Target, a bacterial glucose-6-phosphate 1-dehydrogenase (possibly one domain of it): MNIENCCIVIFGASGDLTFRKLIPALYNLHKVGRLGEHFSVLGVARTELSDEQFRAKMRDALIKFENASGETLDEFCSHLYYQAVNTSDALDYVKLLPRLDNLHDKYGSAGNTLYYLSTPPSLYGVIQNAWQHTA

Starting minibinder, 76 residues: MEYYLVRFRIDGDDFGIFINSSTPVSLYADLLAEAYGLDYDVVKELLERIKNGRTPSEELIDKLAEDGVVDFERRR

A model of the two together, with the target as the first chain:
Amino acid sequence: MNIENCCIVIFGASGDLTFRKLIPALYNLHKVGRLGEHFSVLGVARTELSDEQFRAKMRDALIKFENASGETLDEFCSHLYYQAVNTSDALDYVKLLPRLDNLHDKYGSAGNTLYYLSTPPSLYGVIQNAWQHTA
Amino acid sequence: MEYYLVRFRIDGDDFGIFINSSTPVSLYADLLAEAYGLDYDVVKELLERIKNGRTPSEELIDKLAEDGVVDFERRR
Repeated sequence: MNIENCCIVIFGASGDLTFRKLIPALYNLHKVGRLGEHFSVLGVARTELSDEQFRAKMRDALIKFENASGETLDEFCSHLYYQAVNTSDALDYVKLLPRLDNLHDKYGSAGNTLYYLSTPPSLYGVIQNAWQHTA
Repeated sequence: MEYYLVRFRIDGDDFGIFINSSTPVSLYADLLAEAYGLDYDVVKELLERIKNGRTPSEELIDKLAEDGVVDFERRR
């Protein structure tokens, strides 16, 4: 079965779980061809970061946890994007819509979106409700 | 758009995923197998059942517990 192109949204992307577990796992899956031919990652959290700042943080994680280097590391990091959202403000989730549209266009992922919640569990319901009413 | 929230607690980490009837759950299974060493086929079957509105069987739940999953929850 073919692996489809996708956008992977990570809520809580500036946090420890993303740094320690999710990005390293995605990197390893990418290296062995288990992600689709084209994929993107959109990190979402309250922290104000640019795409470039998010990429630098995740590059550090991959060096630390996977001993990553070279063109494979650079290529993987170029697929990472970031959008600051006040996750407690349901109206702020509208910022995700144009970012997702752009990524789906760029990577040919046709609205195929996976979602990971790496926030404290107390926020899961808030995020679910806010995003369902926005999307 | 409505999603099921599936919550996991594994090795002291808590995380969740959203799935609906169109979600290709194999990527979630790959990620969980890679990040936490869970059985790919077990996770994939669990998520396939959930995305189709079915309740996970007691057998699947027991297998996840053997792999270290302490808690999970499905809700809409």

The site centers on a target strand running from Thr113 to Leu117, where the binder's second strand pairs with it. On one side is a helical stretch bearing Tyr124, Ile127, Gln128, Trp131 and Gln132. On the other, target residues from Leu17 to Leu29 face the binder's first helix. Nothing here comes from a binding experiment: all structures and effects are predicted. Mutations always refer to the binder.

The first candidate combines Y3F, F15N and L31D. Loop residue Tyr3 hydrogen-bonds to target Tyr115, strand residue Phe15 touches target Leu17, and helix residue Leu31 rests against target Ala25, Leu26, Leu29 and Tyr116. Predicted affinity rises, and this becomes the current lead. Phe3 gives up the bond to Tyr115 but reaches Trp131, Asp31 hydrogen-bonds to Tyr116, and Asn15 makes little contact. The added aromatic contact and the new bond may outweigh the lost nonpolar surface, though no mutation can be credited alone.

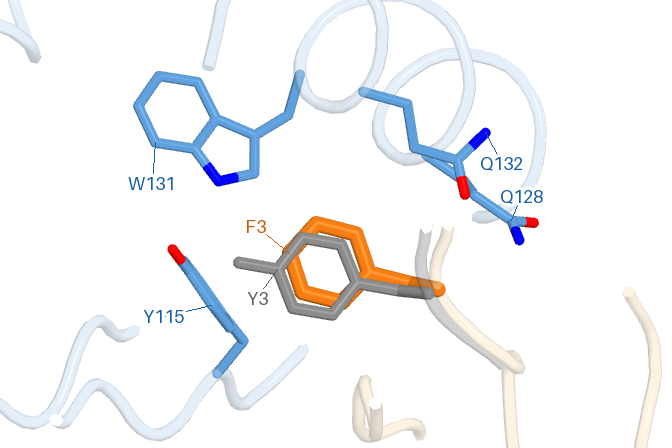
Y3F beside target Tyr115, Gln128, Trp131 and Gln132, with the old side chain gray, the new one orange and target residues blue. Dashes in these pictures mark polar contacts in a single prediction; the discussion ignores those that don't recur across predictions.

Next come F3L and E34D. Phe3 lies against target Tyr115, Trp131 and Gln132, while Glu34, in the helix, touches target Ala25 and Leu29 and hydrogen-bonds to Asn28. The modelled interaction gets weaker. Leu3 loses both aromatic partners, and Asp34 keeps the bond but misses Leu29, so both side chains may simply be too short.

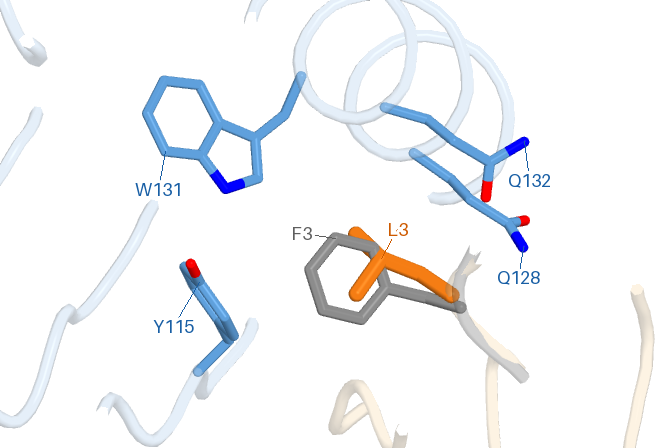
F3L with target Tyr115, Trp131 and Gln132.

F18G is paired with T23L. Phe18 projects from the pairing strand toward target Tyr115, Leu117, Ile127 and Gln128, whereas loop residue Thr23 only grazes target Leu114. Predicted affinity falls sharply. Gly18 keeps just the backbone bond to Tyr115, and Leu23 adds almost nothing. Emptying a largely hydrophobic pocket is the likely cost, and glycine also tends to destabilize strands.

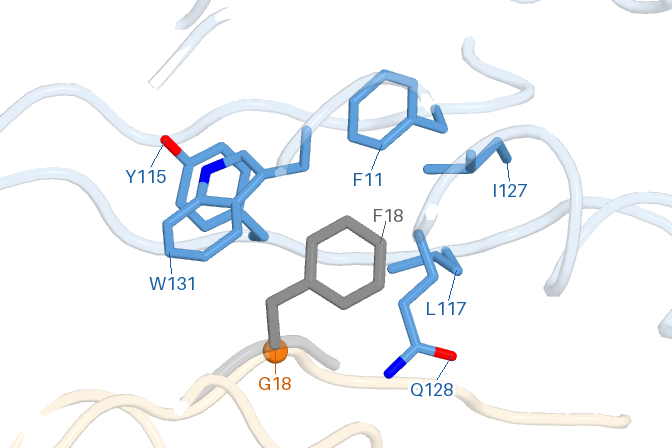
F18G with target Tyr115, Leu117, Ile127 and Gln128.

Another candidate carries L5F, P24L and Y28A. Leu5, in the first strand, touches target Tyr124, and loop residue Pro24 touches target Leu114. Helix residue Tyr28 spans target Leu114 to Tyr116 and bonds to the backbone of Tyr115. By the model, this design is far less likely to bind. Phe5 adds target Leu117, Leu24 shifts to target Glu4 and Asn112, and Ala28 retains only Leu114. Binder Phe3 also loses Tyr115, suggesting a wider disturbance that is hard to assign to one mutation.

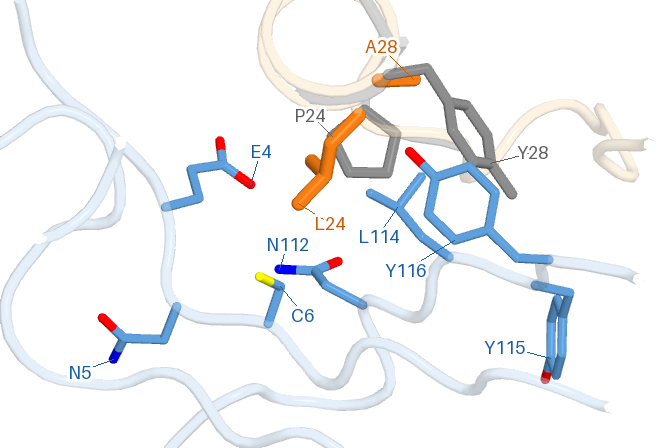
Y28A and P24L with target Glu4, Asn112, Leu114, Tyr115 and Tyr116.

E34D is now tried with Y36F, changing the glutamate bonded to target Asn28 and a helix tyrosine that leans on target Lys21. The pair is predicted to diminish binding greatly. Phe36 adds target Leu17, but Asp34 touches only Ala25, and binder Ala35 loses its backbone bond to Lys21. This end of the helix seems to lose its polar anchoring.

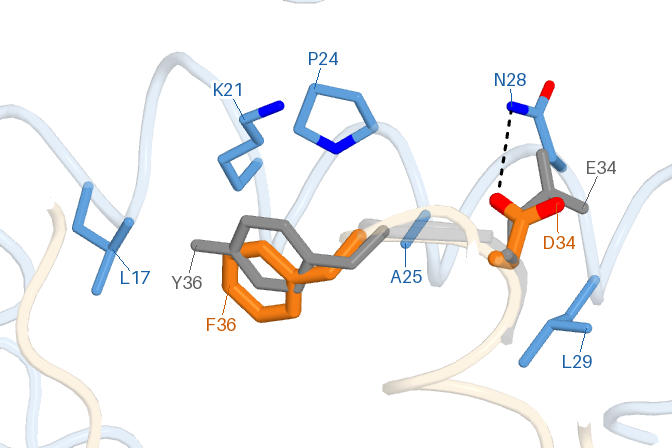
E34D and Y36F with target Leu17, Lys21, Ala25, Asn28 and Leu29.

F18Y and E34K alter the ring beside target Leu117 and Ile127 and, again, the partner of target Asn28. Predicted affinity decreases steeply. Tyr18 keeps its neighbors, adds target Phe11 and bonds to the backbone of target Tyr124 and Gln128, while Lys34 stays in contact but loses the Asn28 bond. Charge reversal may be responsible, or the hydroxyl may fit the pocket poorly despite its bonds.

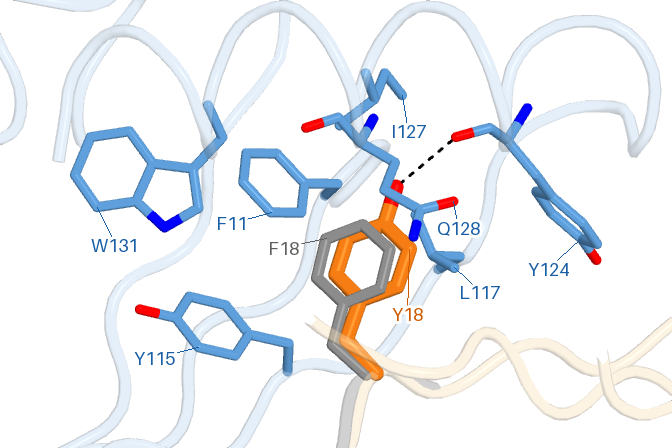
F18Y with target Phe11, Leu117, Tyr124, Ile127 and Gln128.

D31E and E34R replace the helix residues that hydrogen-bond to target Tyr116 and Asn28, respectively. The modelled interaction gets much weaker. Glu31 bonds to the backbone of target Leu26 instead, Arg34 loses Asn28, and binder Phe3 leaves Tyr115. The longer side chains may push the binder out of position.

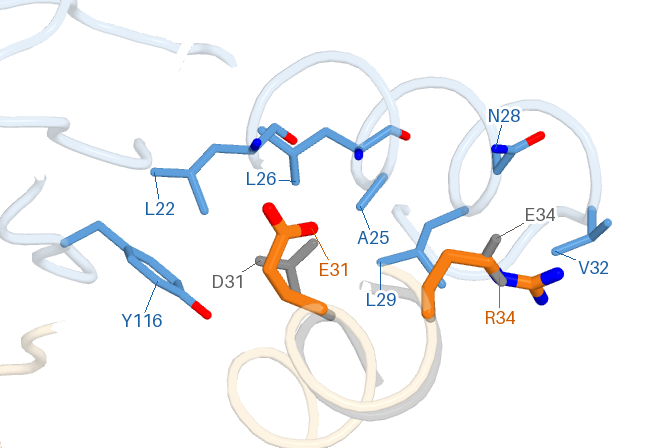
D31E and E34R with target Leu26, Asn28, Leu29 and Tyr116.

M1Y, F3W and Y28W arrive together. Met1 shares a backbone bond with target Gln132, Phe3 sits by target Tyr115 and Trp131, and Tyr28 lies along the target strand. A large fall in predicted affinity follows. Tyr1 finds no lasting partner, Trp3 keeps only Tyr115, and Trp28 loses the bond to that residue's backbone. Extra bulk appears to pry the N-terminus away from Gln132.

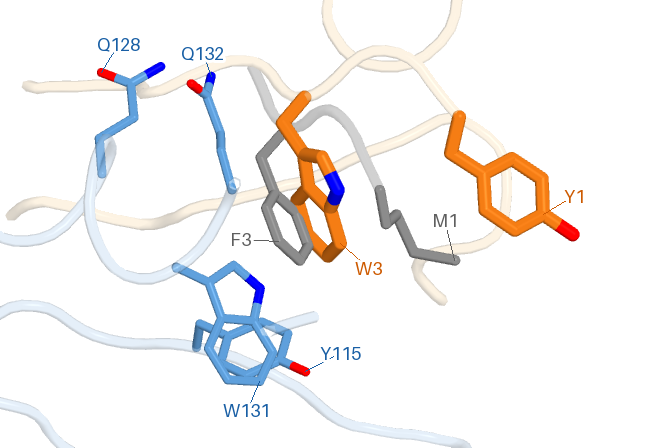
F3W and M1Y with target Tyr115, Gln128, Trp131 and Gln132.

F18I, E34N and A35G affect the pocket by target Ile127, the bond to target Asn28 and the backbone bond to target Lys21. Predicted affinity decreases. Ile18 misses Ile127, Asn34 touches only Leu29, and Gly35 hardly meets Lys21. The losses probably add up, and glycine may loosen the helix too.

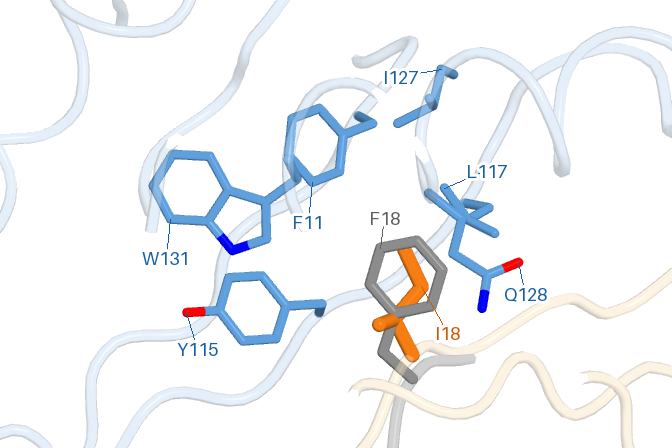
F18I with target Tyr115, Leu117, Ile127 and Gln128.

M1Y returns alongside G16I. Met1 bonds to target Gln132, and strand residue Gly16 uses its backbone to bond to target Leu117 and Tyr124. The model makes this candidate much less likely to bind. Tyr1 only brushes Gln132. Ile16 keeps the strand pairing and touches both target residues, but the Tyr124 bond goes, as do binder Asp14's contacts with target Pro121 and Tyr124. A side chain here seems to act as a wedge.

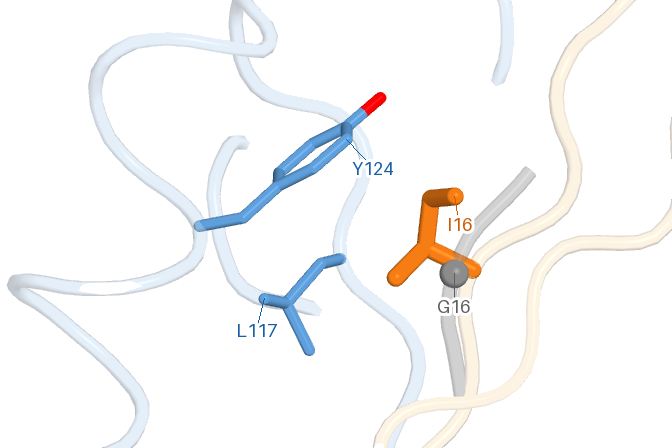
G16I with target Leu117 and Tyr124.

Then come F3H, D13S and D14P. Phe3 touches target Tyr115 and Trp131, while on the pairing strand Asp13 forms a salt bridge with target Arg20 and Asp14's backbone bonds to target Tyr124. Together they are predicted to diminish binding. His3 touches only Gln128 and Gln132, Ser13 cannot form the salt bridge, and Pro14 keeps Pro121 but loses Tyr124. Any of these losses could contribute.

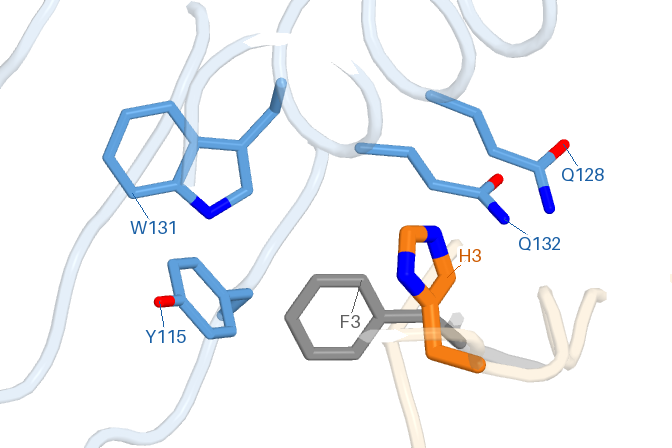
F3H with target Tyr115, Gln128, Trp131 and Gln132.

F3L, L5K and R7N change the ring beside target Trp131 and the first-strand residues resting on target Tyr124. Predicted affinity falls a long way. Leu3 misses Trp131, although Lys5 gains a bond to target Gln128 and Asn7 still touches Tyr124. The exposed new bond may be poor compensation for lost hydrophobic contact.

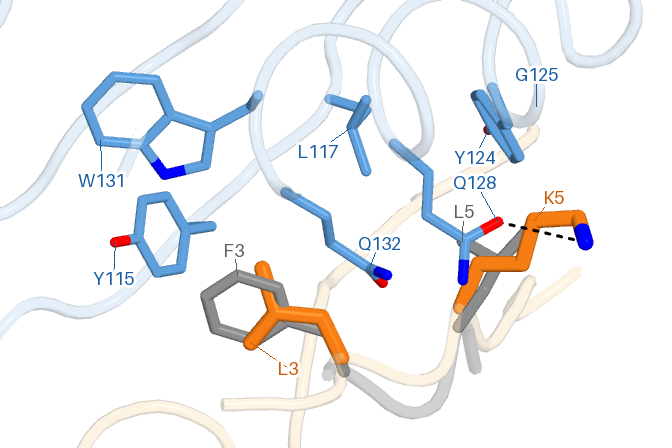
F3L and L5K with target Tyr115, Tyr124, Gln128 and Trp131.

In the candidate with M1L, E2L and R7K, the old residues are Met1, bonded to target Gln132, Glu2, which skims it, and Arg7, against target Tyr124. The modelled interaction becomes far weaker. Both leucines merely graze Gln132, and Lys7 keeps Tyr124. Only the terminal backbone bond disappears, so the contacts do little to explain so large a drop.

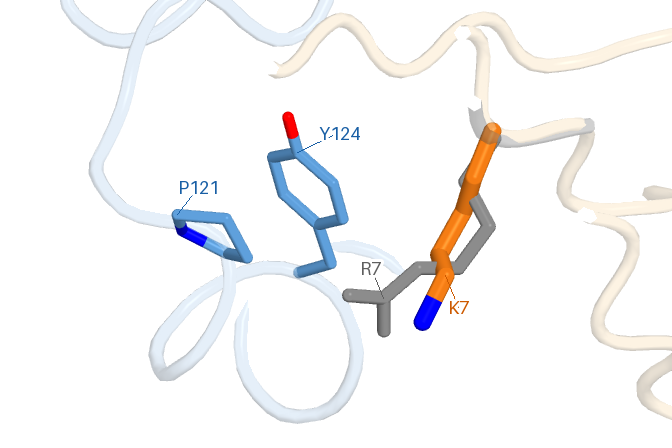
R7K with target Pro121 and Tyr124.

Y28A is next combined with D31I. Both old residues touch target Tyr116, with Tyr28 bonding to the backbone of target Tyr115 and Asp31 to Tyr116 itself. The pair is predicted to boost binding and becomes the current lead. Ala28 touches only target Leu114 and Ile31 only target Leu26, but binder Asn15 now bonds to Tyr116 and, through its backbone, to Tyr124. Taking a charge away from Leu26 and letting the strand settle may explain the gain. Y28A also appeared in a much poorer candidate, so its context evidently matters.

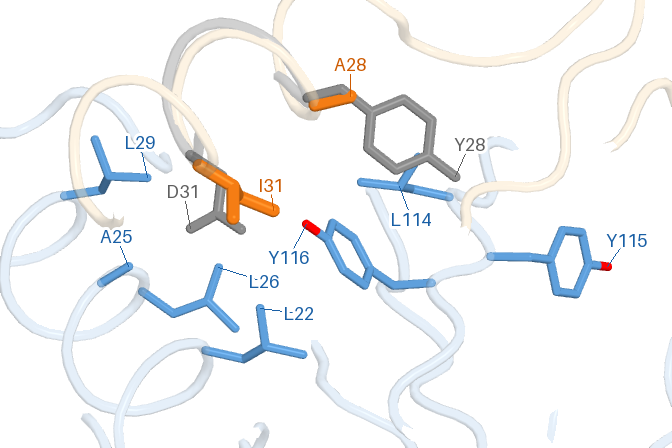
D31I and Y28A with target Leu26, Leu114, Tyr115 and Tyr116.

On this background come G16P, T23L and D30E. Gly16 bonds to target Leu117 and Tyr124, Thr23 sits at the edge of the site, and helix residue Asp30 forms a salt bridge with target Arg34. Predicted affinity decreases sharply. Glu30 preserves the bridge and Leu23 stays peripheral. Pro16 keeps the pairing but loses the Tyr124 bond, and binder Asp14 again loses Pro121 and Tyr124. The resemblance to G16I suggests that this position has no room to spare.

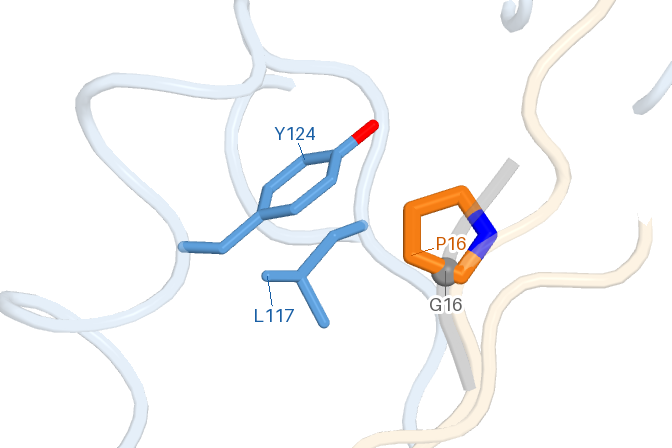
G16P with target Leu117 and Tyr124.

F3Y and F18L modify the ring against target Trp131 and the one reaching target Phe11 and Ile127. Predicted affinity is essentially unchanged, and the current lead stays. Tyr3 reproduces Phe3's contacts, while Leu18 keeps Tyr115, Leu117 and Gln128 but misses Phe11 and Ile127. A sizeable hydrophobic side chain apparently suffices at position 18 in this combination.

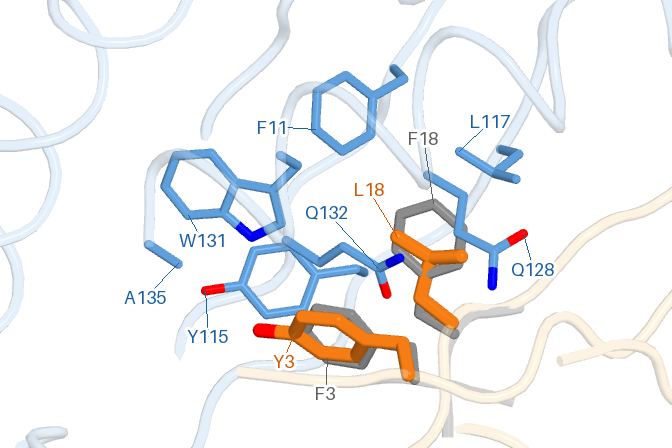
F18L and F3Y with target Phe11, Tyr115, Leu117 and Trp131.

A28L, D30L and A35R all lie in the helix, where Ala28 touches target Leu114, Asp30 pairs with target Arg34 and Ala35 bonds to target Lys21. By the model, the result is less likely to bind. Leu28 adds Tyr116, but Leu30 gives up the salt bridge, and Arg35 puts positive charge near Lys21 while bonding to its backbone. Poorer electrostatics is a plausible cause, even though binder Asp13 gains a bridge to Lys21.

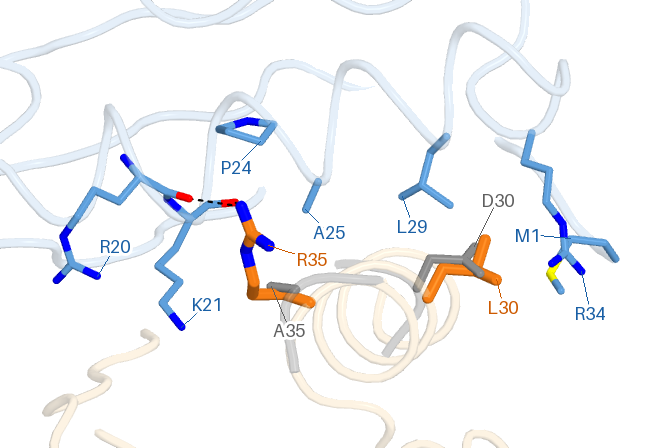
A35R and D30L with target Lys21, Leu29 and Arg34.

F3Y and I31N change the residues against target Trp131 and Leu26, respectively. The modelled interaction gets considerably weaker. Tyr3 loses Trp131 this time, Asn31 still touches Leu26, and binder Asn15 loses its bond to Tyr124. Since F3Y was tolerated alongside F18L, suspicion falls on a polar amide lying by Leu26 with no hydrogen-bond partner on the target.

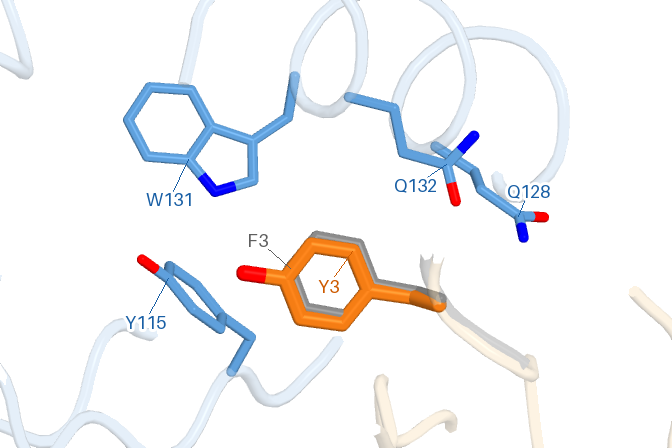
F3Y with target Tyr115, Gln128, Trp131 and Gln132.

The best design overall comes from the Y28A and D31I candidate, and differs from the start by Y3F, F15N, Y28A and L31I. Its predicted affinity is far higher than the starting design's, and its modelled interface is a confident one.

Final sequence: MEFYLVRFRIDGDDNGIFINSSTPVSLAADILAEAYGLDYDVVKELLERIKNGRTPSEELIDKLAEDGVVDFERRR

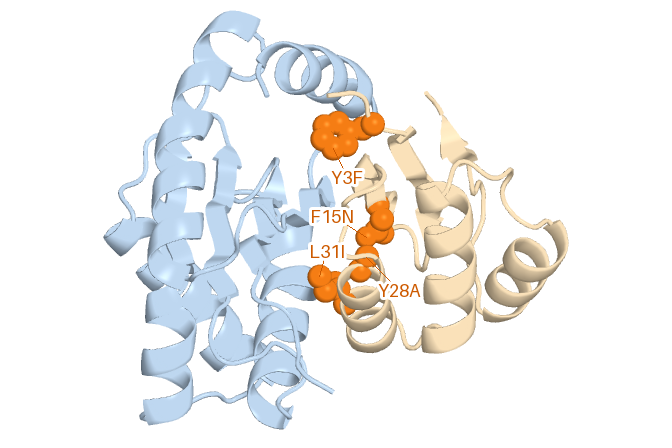
The final complex, with the target pale blue, the binder pale orange and side chains that differ from the start as orange spheres.

Every candidate changes several positions, so the preferences for individual residues are inferences. The predictions favor a binder strand paired with target Tyr115 and Leu117, with glycine at 16 for close approach, a large hydrophobic residue at 18 (phenylalanine, or perhaps leucine) and Asn15 bonding to target Tyr116. At position 3 they favor phenylalanine, or sometimes tyrosine, against target Tyr115 and Trp131, with Leu5 and Arg7 retained over Tyr124.

Along the helix, they favor a small Ala28 together with a nonpolar Ile31 beside target Leu26. Acidic residues suit the rim, with Asp13 facing target Arg20, Asp30 facing target Arg34 and Glu34 facing target Asn28. The model argues against any side chain at 16, an empty pocket at 18, positive charge at 34 or 35, and remodelling the N-terminus.